Biochemist: How does a nanobody grip a surface crowded with carboxylates, which are costly to strip of water, and offering only a small hydrophobic patch? That is the problem at this site on a bacterial nucleotidyltransferase domain-containing protein.

The target is: MYNLVGNGYAKSRGPSGMYQHARNVLAQISESLREEFPAEIVTIRAFGSRVRGDHSGGSDFDVLVVVRKRMIPLEERIIDRFVEYEMSSGISFEPVIKSSESFEQEKRHGTLFYENVMNEGIPV

The starting nanobody is: EVQLVESGGGLVQAGGSLRLFCAASGFELKNFPIAWLRQAPGKRREWVALILSRGRTTYADSVKDRFTISRDNAKNTVSLQMNSLKPEDTAIYFCARANGVSNRLWGQGTQVTVSS

Here is the predicted structure of the unmutated complex.
């Protein structure tokens, strides 16, 4: 059945196909960042509604990037990398950059953010 | 207040040129990737050109070799030189700042109309 599933009738490129495409692009971003900043990148995880499958088709792809220490030059280069891939792929990413110390505080306090990222998120 | 203001739009004949400007107040453009995007009536907003915080540039295929994005840090502006304009370049053009906190900052846009 041609694209008749749901509103607007999905094809093989529906939500699950979009998710896999976004996963592939995110894997490329992760590889690129770890190659350039091997001493600084601690963790990269996708999370949020896109990972849970309860998002709208236009939602950003939420991405946690934990770095050893936040520094403006490093953050600029990380953001540049996500924007570059967004331009080439059409996938909208929303990076959230945290230091190891800040993320450890999230863990210590048991914040909802920490629980969502660790329980629902996937490593990239 | 933090703002981006686009200017330089107008009516131009096909084959002509225009230069758009994006002026920032309240922050320094050099610290952010800056993009030009455009939206034609009834169409989705699309990427046109990007200048990264370190100065590297990237363009959409449809404008490559015709458009040039550049940054003037002393004036805190980004410009888009548009040459060999075509009717399909007709759109509202926006400049945008990306940053590490979820929000993109947009200007109001400037209309470019290319007549045949």
């Amino acid at each position: 059945m041609y694209n008749l599933v749901g509103n607007g009738y999905a094809k093989s490129r529906g939500p699950s196909g979009m998710y896999q495409h976004a996963r592939n692009v995110l894997a490329q971003i992760s590889e690129s960042l770890r190659e350039e900043f091997p001493a600084e990148i601690v963790t990269i995880r996708a999370f949020g509604s896109r990972v849970r499958g309860d998002h709208s088709g236009g939602s950003d792809f939420d991405v946690l990037v934990v770095v050893r220490k936040r520094m403006i030059p490093l953050e600029e280069r990380i953001i540049d990398r996500f924007v570059e891939y967004e331009m080439s792929s059409g996938i909208s990413f929303e990076p959230v950059i945290k230091s190891s110390e800040s993320f450890e505080q999230e863990k210590r306090h048991g914040t909802l953010f920490y629980e969502n990222v660790m329980n629902e998120g996937i490593p990239v | 207040e933090v703002q981006l203001v686009e200017s330089g739009g107008g009516l131009v004949q096909a084959g002509g040129s225009l230069r758009l400007f994006c002026a920032a107040s309240g922050f320094e453009l050099k610290n952010f990737p800056i993009a030009w995007l455009r939206q034609a009536p009834g169409k989705r907003r699309e990427w046109v050109a990007l200048i990264l915080s370190r100065g590297r540039t990237t363009y959409a295929d449809s404008v490559k070799d015709r458009f040039t994005i550049s940054r003037d840090n002393a004036k805190n502006t980004v410009s888009l030189q548009m040459n060999s304009l075509k009717p399909e370049d007709t759109a509202i053009y926006f400049c945008a700042r990306a940053n590490g906190v979820s929000n993109r900052l947009w200007g109001q846009g400037t209309q470019v109309t290319v007549s045949s």

Structural biologist: All structures and outcomes here come from computation rather than experiment. The starting nanobody, our first parent sequence, has no reliably predicted position on the target.

Biochemist: What does P33L+L50I, in the binder's CDR1 and CDR2 loops, do?

Structural biologist: Predicted binding is reduced. Both positions stay hydrophobic, but neither design docks convincingly, so contacts cannot explain the loss.

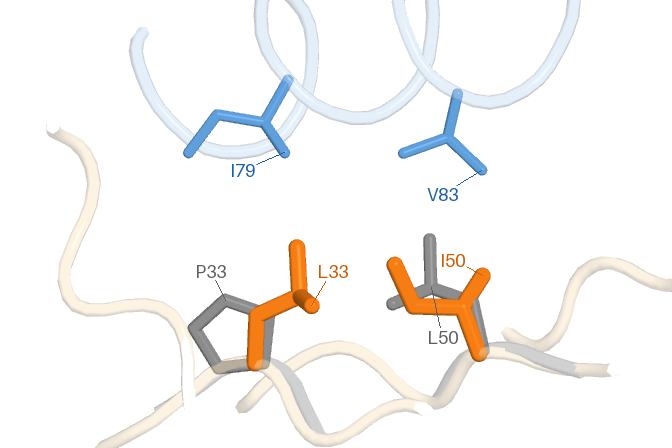
P33L+L50I near target I79 and V83, with the old binder overlaid on the new pose, old side chains gray, new ones orange and target residues blue. Dashes in these pictures mark polar contacts in a single prediction; the text goes by what most predictions agree on, which may be fewer bonds.

Biochemist: And N99S, in CDR3?

Structural biologist: Predicted binding is essentially unchanged. A smaller polar side chain leaves the placement uncertain, and the substitution is not kept.

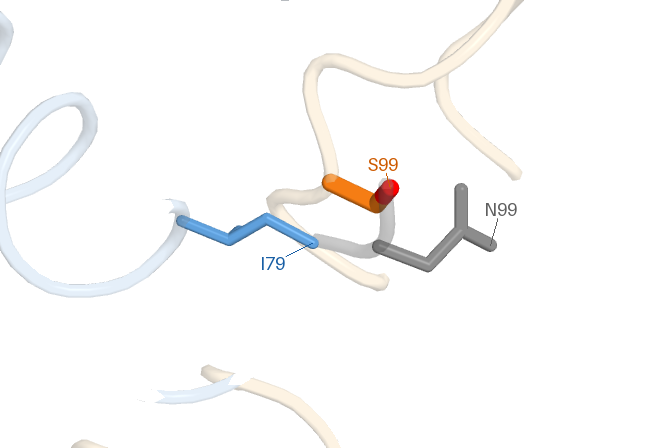
N99S beside target I79.

Biochemist: What about S53G, in CDR2?

Structural biologist: It reduces predicted binding. Glycine removes a hydroxyl and loosens the backbone, but there is no dependable pose to show whether either matters.

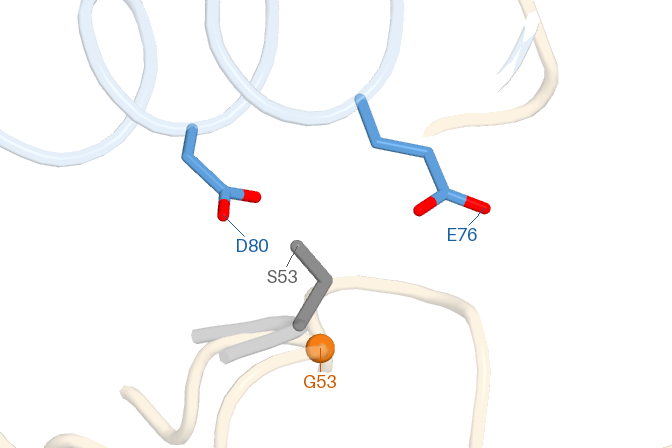
S53G with target E76 and D80.

Biochemist: How does L50P+L52E fare in that loop?

Structural biologist: This mutant also has reduced predicted binding, with docking still unresolved. Proline might distort the strand, or glutamate might be repelled by the acidic target.

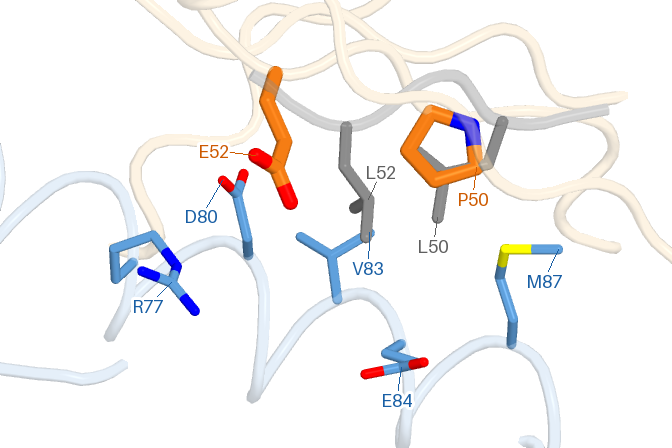
L50P+L52E with target R77, D80, V83, E84 and M87.

Biochemist: And N31D+R104L, in CDR1 and CDR3?

Structural biologist: Predicted binding is reduced, so the starting sequence stays. No contacts are trustworthy, though both substitutions make the binder more negative, which plausibly suits this site poorly.

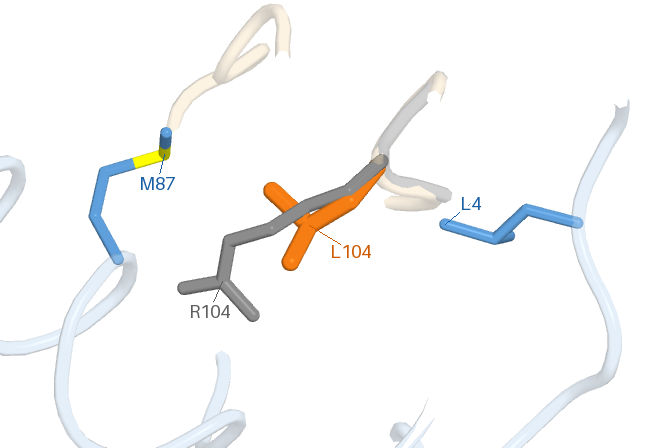
R104L with target L4 and M87, the old binder overlaid on the new pose.

Biochemist: What happens with S102R, in CDR3?

Structural biologist: Predicted binding is greatly improved, and a well-defined complex appears. R102 forms a salt bridge with target D62, lies against target E94 and makes a backbone hydrogen bond to it. Arginine's long, positive side chain probably anchors the loop among carboxylates that serine cannot neutralize. This becomes the parent sequence.

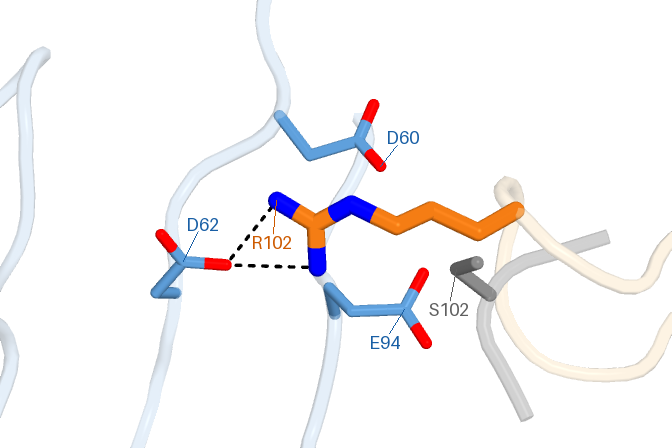
S102R with target D60, D62 and E94, the old binder overlaid on the new pose.

Biochemist: What about adding N99R?

Structural biologist: Predicted binding stays about the same, so it is not retained. N99 only grazes target I79 and V83, whereas R99 forms a salt bridge with target E94 and a hydrogen bond to the backbone of target P95. Binder N103 gains a hydrogen bond to target E94, but the backbone bonds of binder V101 and R102 switch from there to target D60. The gains and losses may cancel.

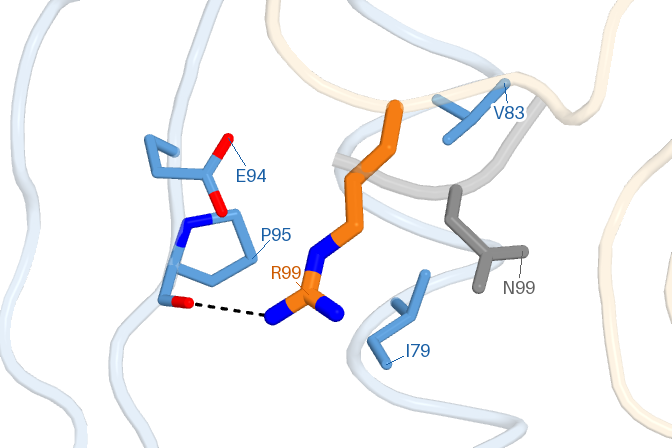
N99R with target I79, V83, E94 and P95.

Biochemist: And L52H+V101A?

Structural biologist: That pair sharply reduces predicted binding, and the pose becomes unreliable. In the parent sequence, L52 rests against target D80 and E84, while V101 touches target D60 and makes a backbone hydrogen bond to target E94. Either substitution could disturb that packing.

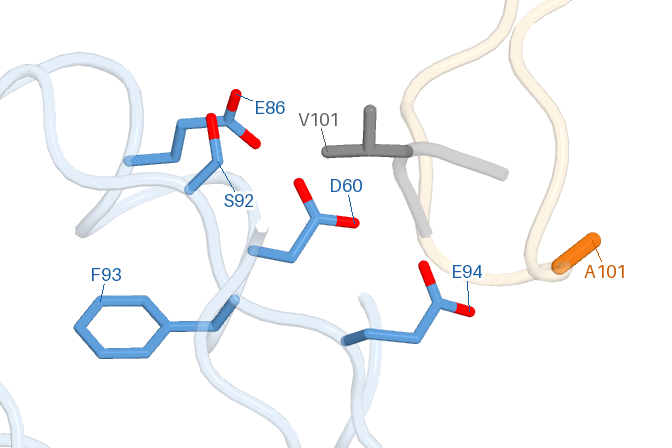
V101A with target D60, E86, S92, F93 and E94, the mutant overlaid on the parent's pose.

Biochemist: What does A98I do in CDR3?

Structural biologist: Predicted binding is greatly reduced. A98 just brushes target V83, and with isoleucine no clear docking remains. The branched side chain may be hard to accommodate in this particular parent sequence.

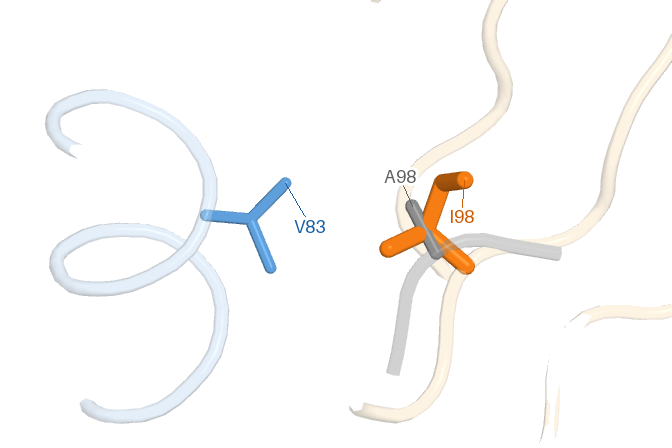
A98I beside target V83.

Biochemist: How about P33I?

Structural biologist: Again there is a large reduction in predicted binding. P33 sits against target V83, whereas the mutant has no settled pose. Proline's compact ring may both fit the patch and hold CDR1 in shape.

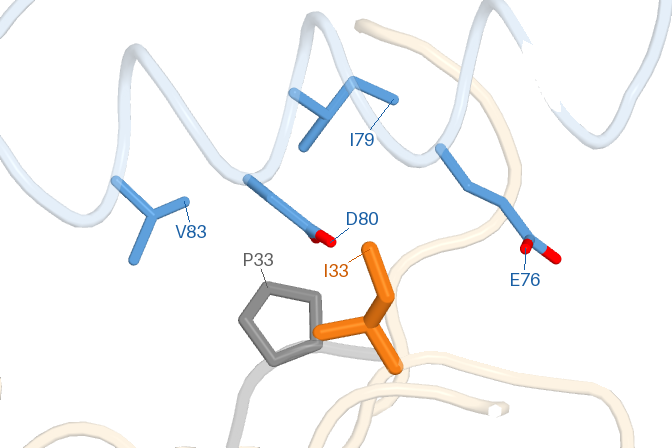
P33I with target E76, I79, D80 and V83.

Biochemist: And Y59R+V101N, in CDR2 and CDR3?

Structural biologist: Predicted binding is reduced, although the complex persists. Either residue at binder position 59 scarcely reaches target M87. N101 keeps valine's contacts and adds a hydrogen bond to target D60, while binder R56 is no longer close to the like-charged target R81. Those changes look favorable, so the contacts do not explain the result.

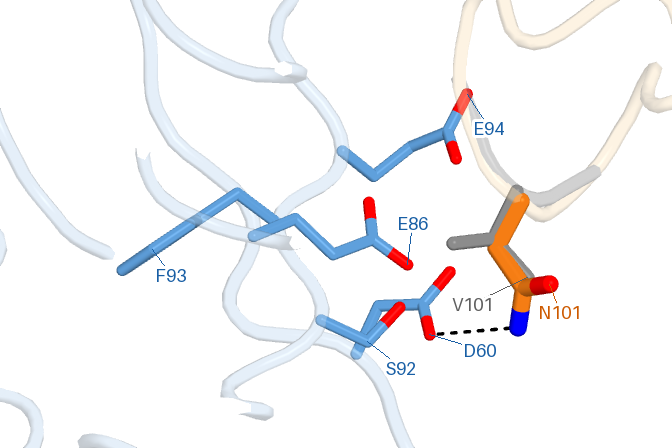
V101N with target D60, E86, S92, F93 and E94.

Biochemist: What comes of two tyrosines, N99Y+R102Y?

Structural biologist: They strongly reduce predicted binding and leave the placement uncertain. Tyrosine cannot replace the salt bridge from R102 to target D62, a likely cause, though extra bulk at the lightly engaged position 99 could contribute.

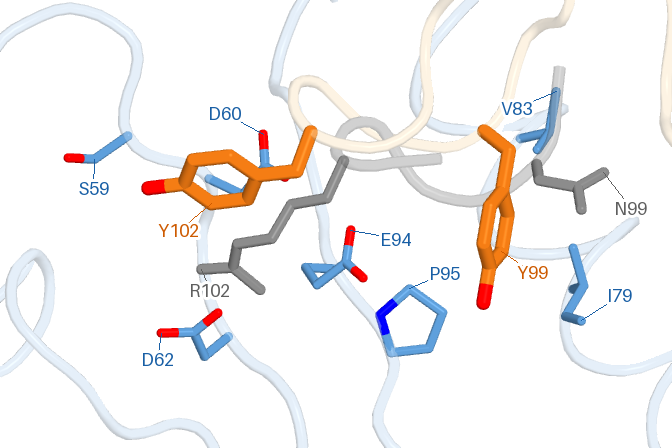
N99Y+R102Y with target S59, D60, D62, I79, V83, E94 and P95.

Biochemist: And L52K+V101T?

Structural biologist: Predicted binding is heavily reduced, with no credible pose. Lysine might seem a match for target D80 and E84, but leucine's packing there may matter more than charge. Threonine also adds polarity where valine meets target D60, so neither substitution can be blamed alone.

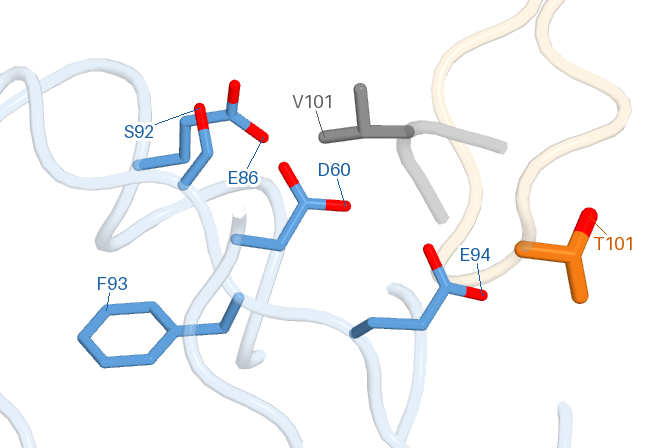
V101T with target D60, E86, S92, F93 and E94, the mutant overlaid on the parent's pose.

Biochemist: What about T58K+V101A?

Structural biologist: This mutant has improved predicted binding and becomes the parent sequence. In CDR2, K58 keeps threonine's contact with target M87 and adds packing and a salt bridge with target E84, using both its hydrocarbon chain and its charged tip. A101 retains valine's contacts and gains a backbone-to-backbone hydrogen bond with target F93, perhaps because a smaller side chain lets the loop approach the strand. Either substitution may drive the gain, but alanine's acceptance here casts suspicion on L52H in the earlier pair.

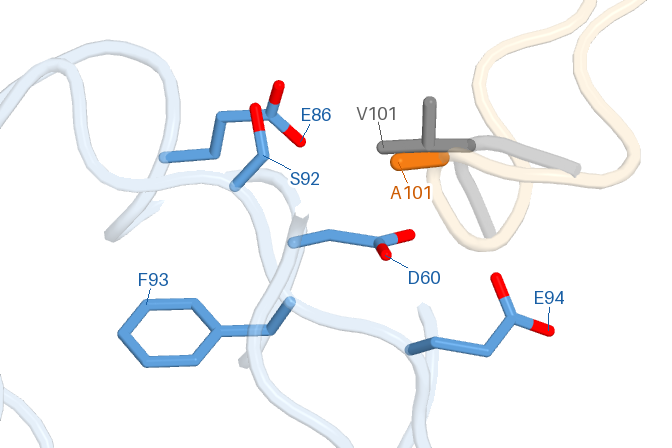
V101A with target D60, E86, S92, F93 and E94.

Biochemist: How does R54S+A98I fare?

Structural biologist: Predicted binding is improved, and both substitutions carry forward. In CDR2, R54 puts a positive charge beside target R77. Serine keeps contact there without the repulsion and adds a backbone hydrogen bond to target D80. I98 lies against target V83, as A98 now does in the parent sequence, and binder A101 gains contact with target S92. A98I alone is damaging in the earlier background, so its effect apparently depends on the rest of the binder.

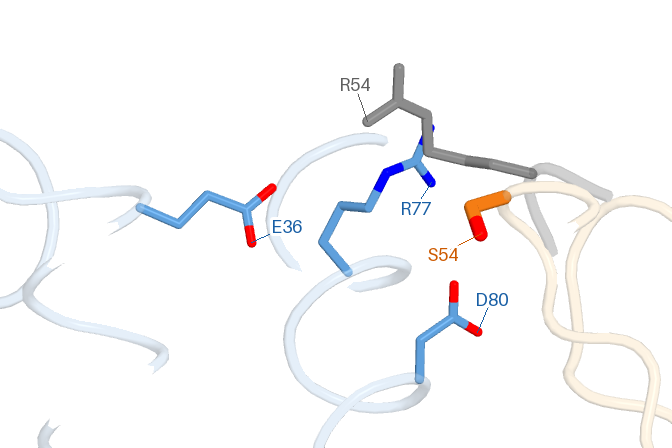
R54S with target E36, R77 and D80.

Biochemist: And L52N+S54R?

Structural biologist: Predicted binding is greatly reduced, and the defined pose is lost. The mutant replaces the leucine lying against target D80 and E84 and restores arginine at the position facing target R77. Lost packing and renewed repulsion are both plausible causes.

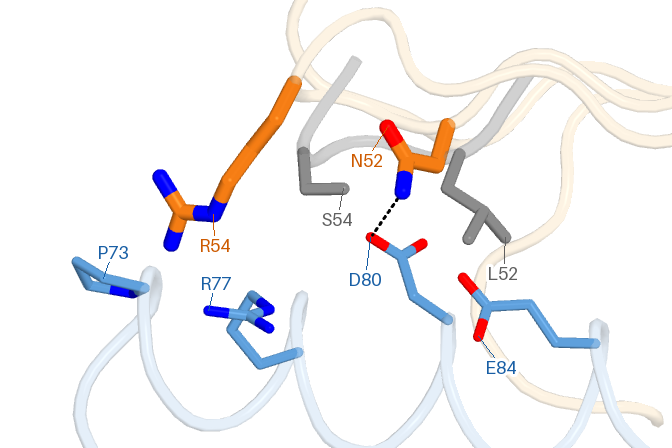
L52N+S54R with target P73, R77, D80 and E84.

Biochemist: Which design is best overall?

Structural biologist: The one carrying R54S+T58K+A98I+V101A+S102R, which has a confidently modelled interface and greatly improved predicted binding over the start.

Its sequence is: EVQLVESGGGLVQAGGSLRLFCAASGFELKNFPIAWLRQAPGKRREWVALILSSGRTKYADSVKDRFTISRDNAKNTVSLQMNSLKPEDTAIYFCARINGARNRLWGQGTQVTVSS

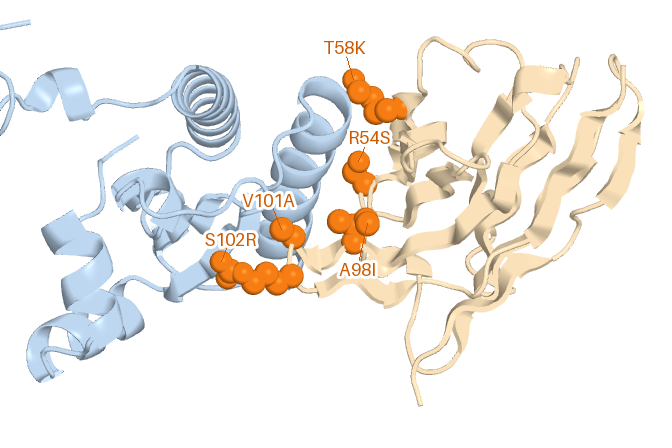
The whole final complex, with the target pale blue, the binder pale orange and side chains that differ from the start as orange spheres.

Biochemist: So what does this target want from a binder?

Structural biologist: The predictions favor precisely placed positive charges around a hydrophobic center. The clearest case is binder R102, which pairs with target D60 and D62 in the final model. Binder K58 and R56 pair with target E84, although R56 also lies near target R81, and binder R104 pairs with target E86. In the center, binder P33, framework W47, L50 and I98 together cover target I79, V83 and M87.

Small residues appear to suit the places where the backbone forms hydrogen bonds: binder A101 beside target F93 and E94, and binder S53 and S54 beside target D80.

The predictions argue against replacing binder P33 with a larger aliphatic residue, making the binder more negative, or facing target R77 with arginine, and they favor keeping binder L52, though most of that evidence comes from paired substitutions. Bulk at binder position 98 is tolerated only in some backgrounds, and an extra salt bridge, as at position 99, need not improve predicted binding when neighboring hydrogen bonds rearrange.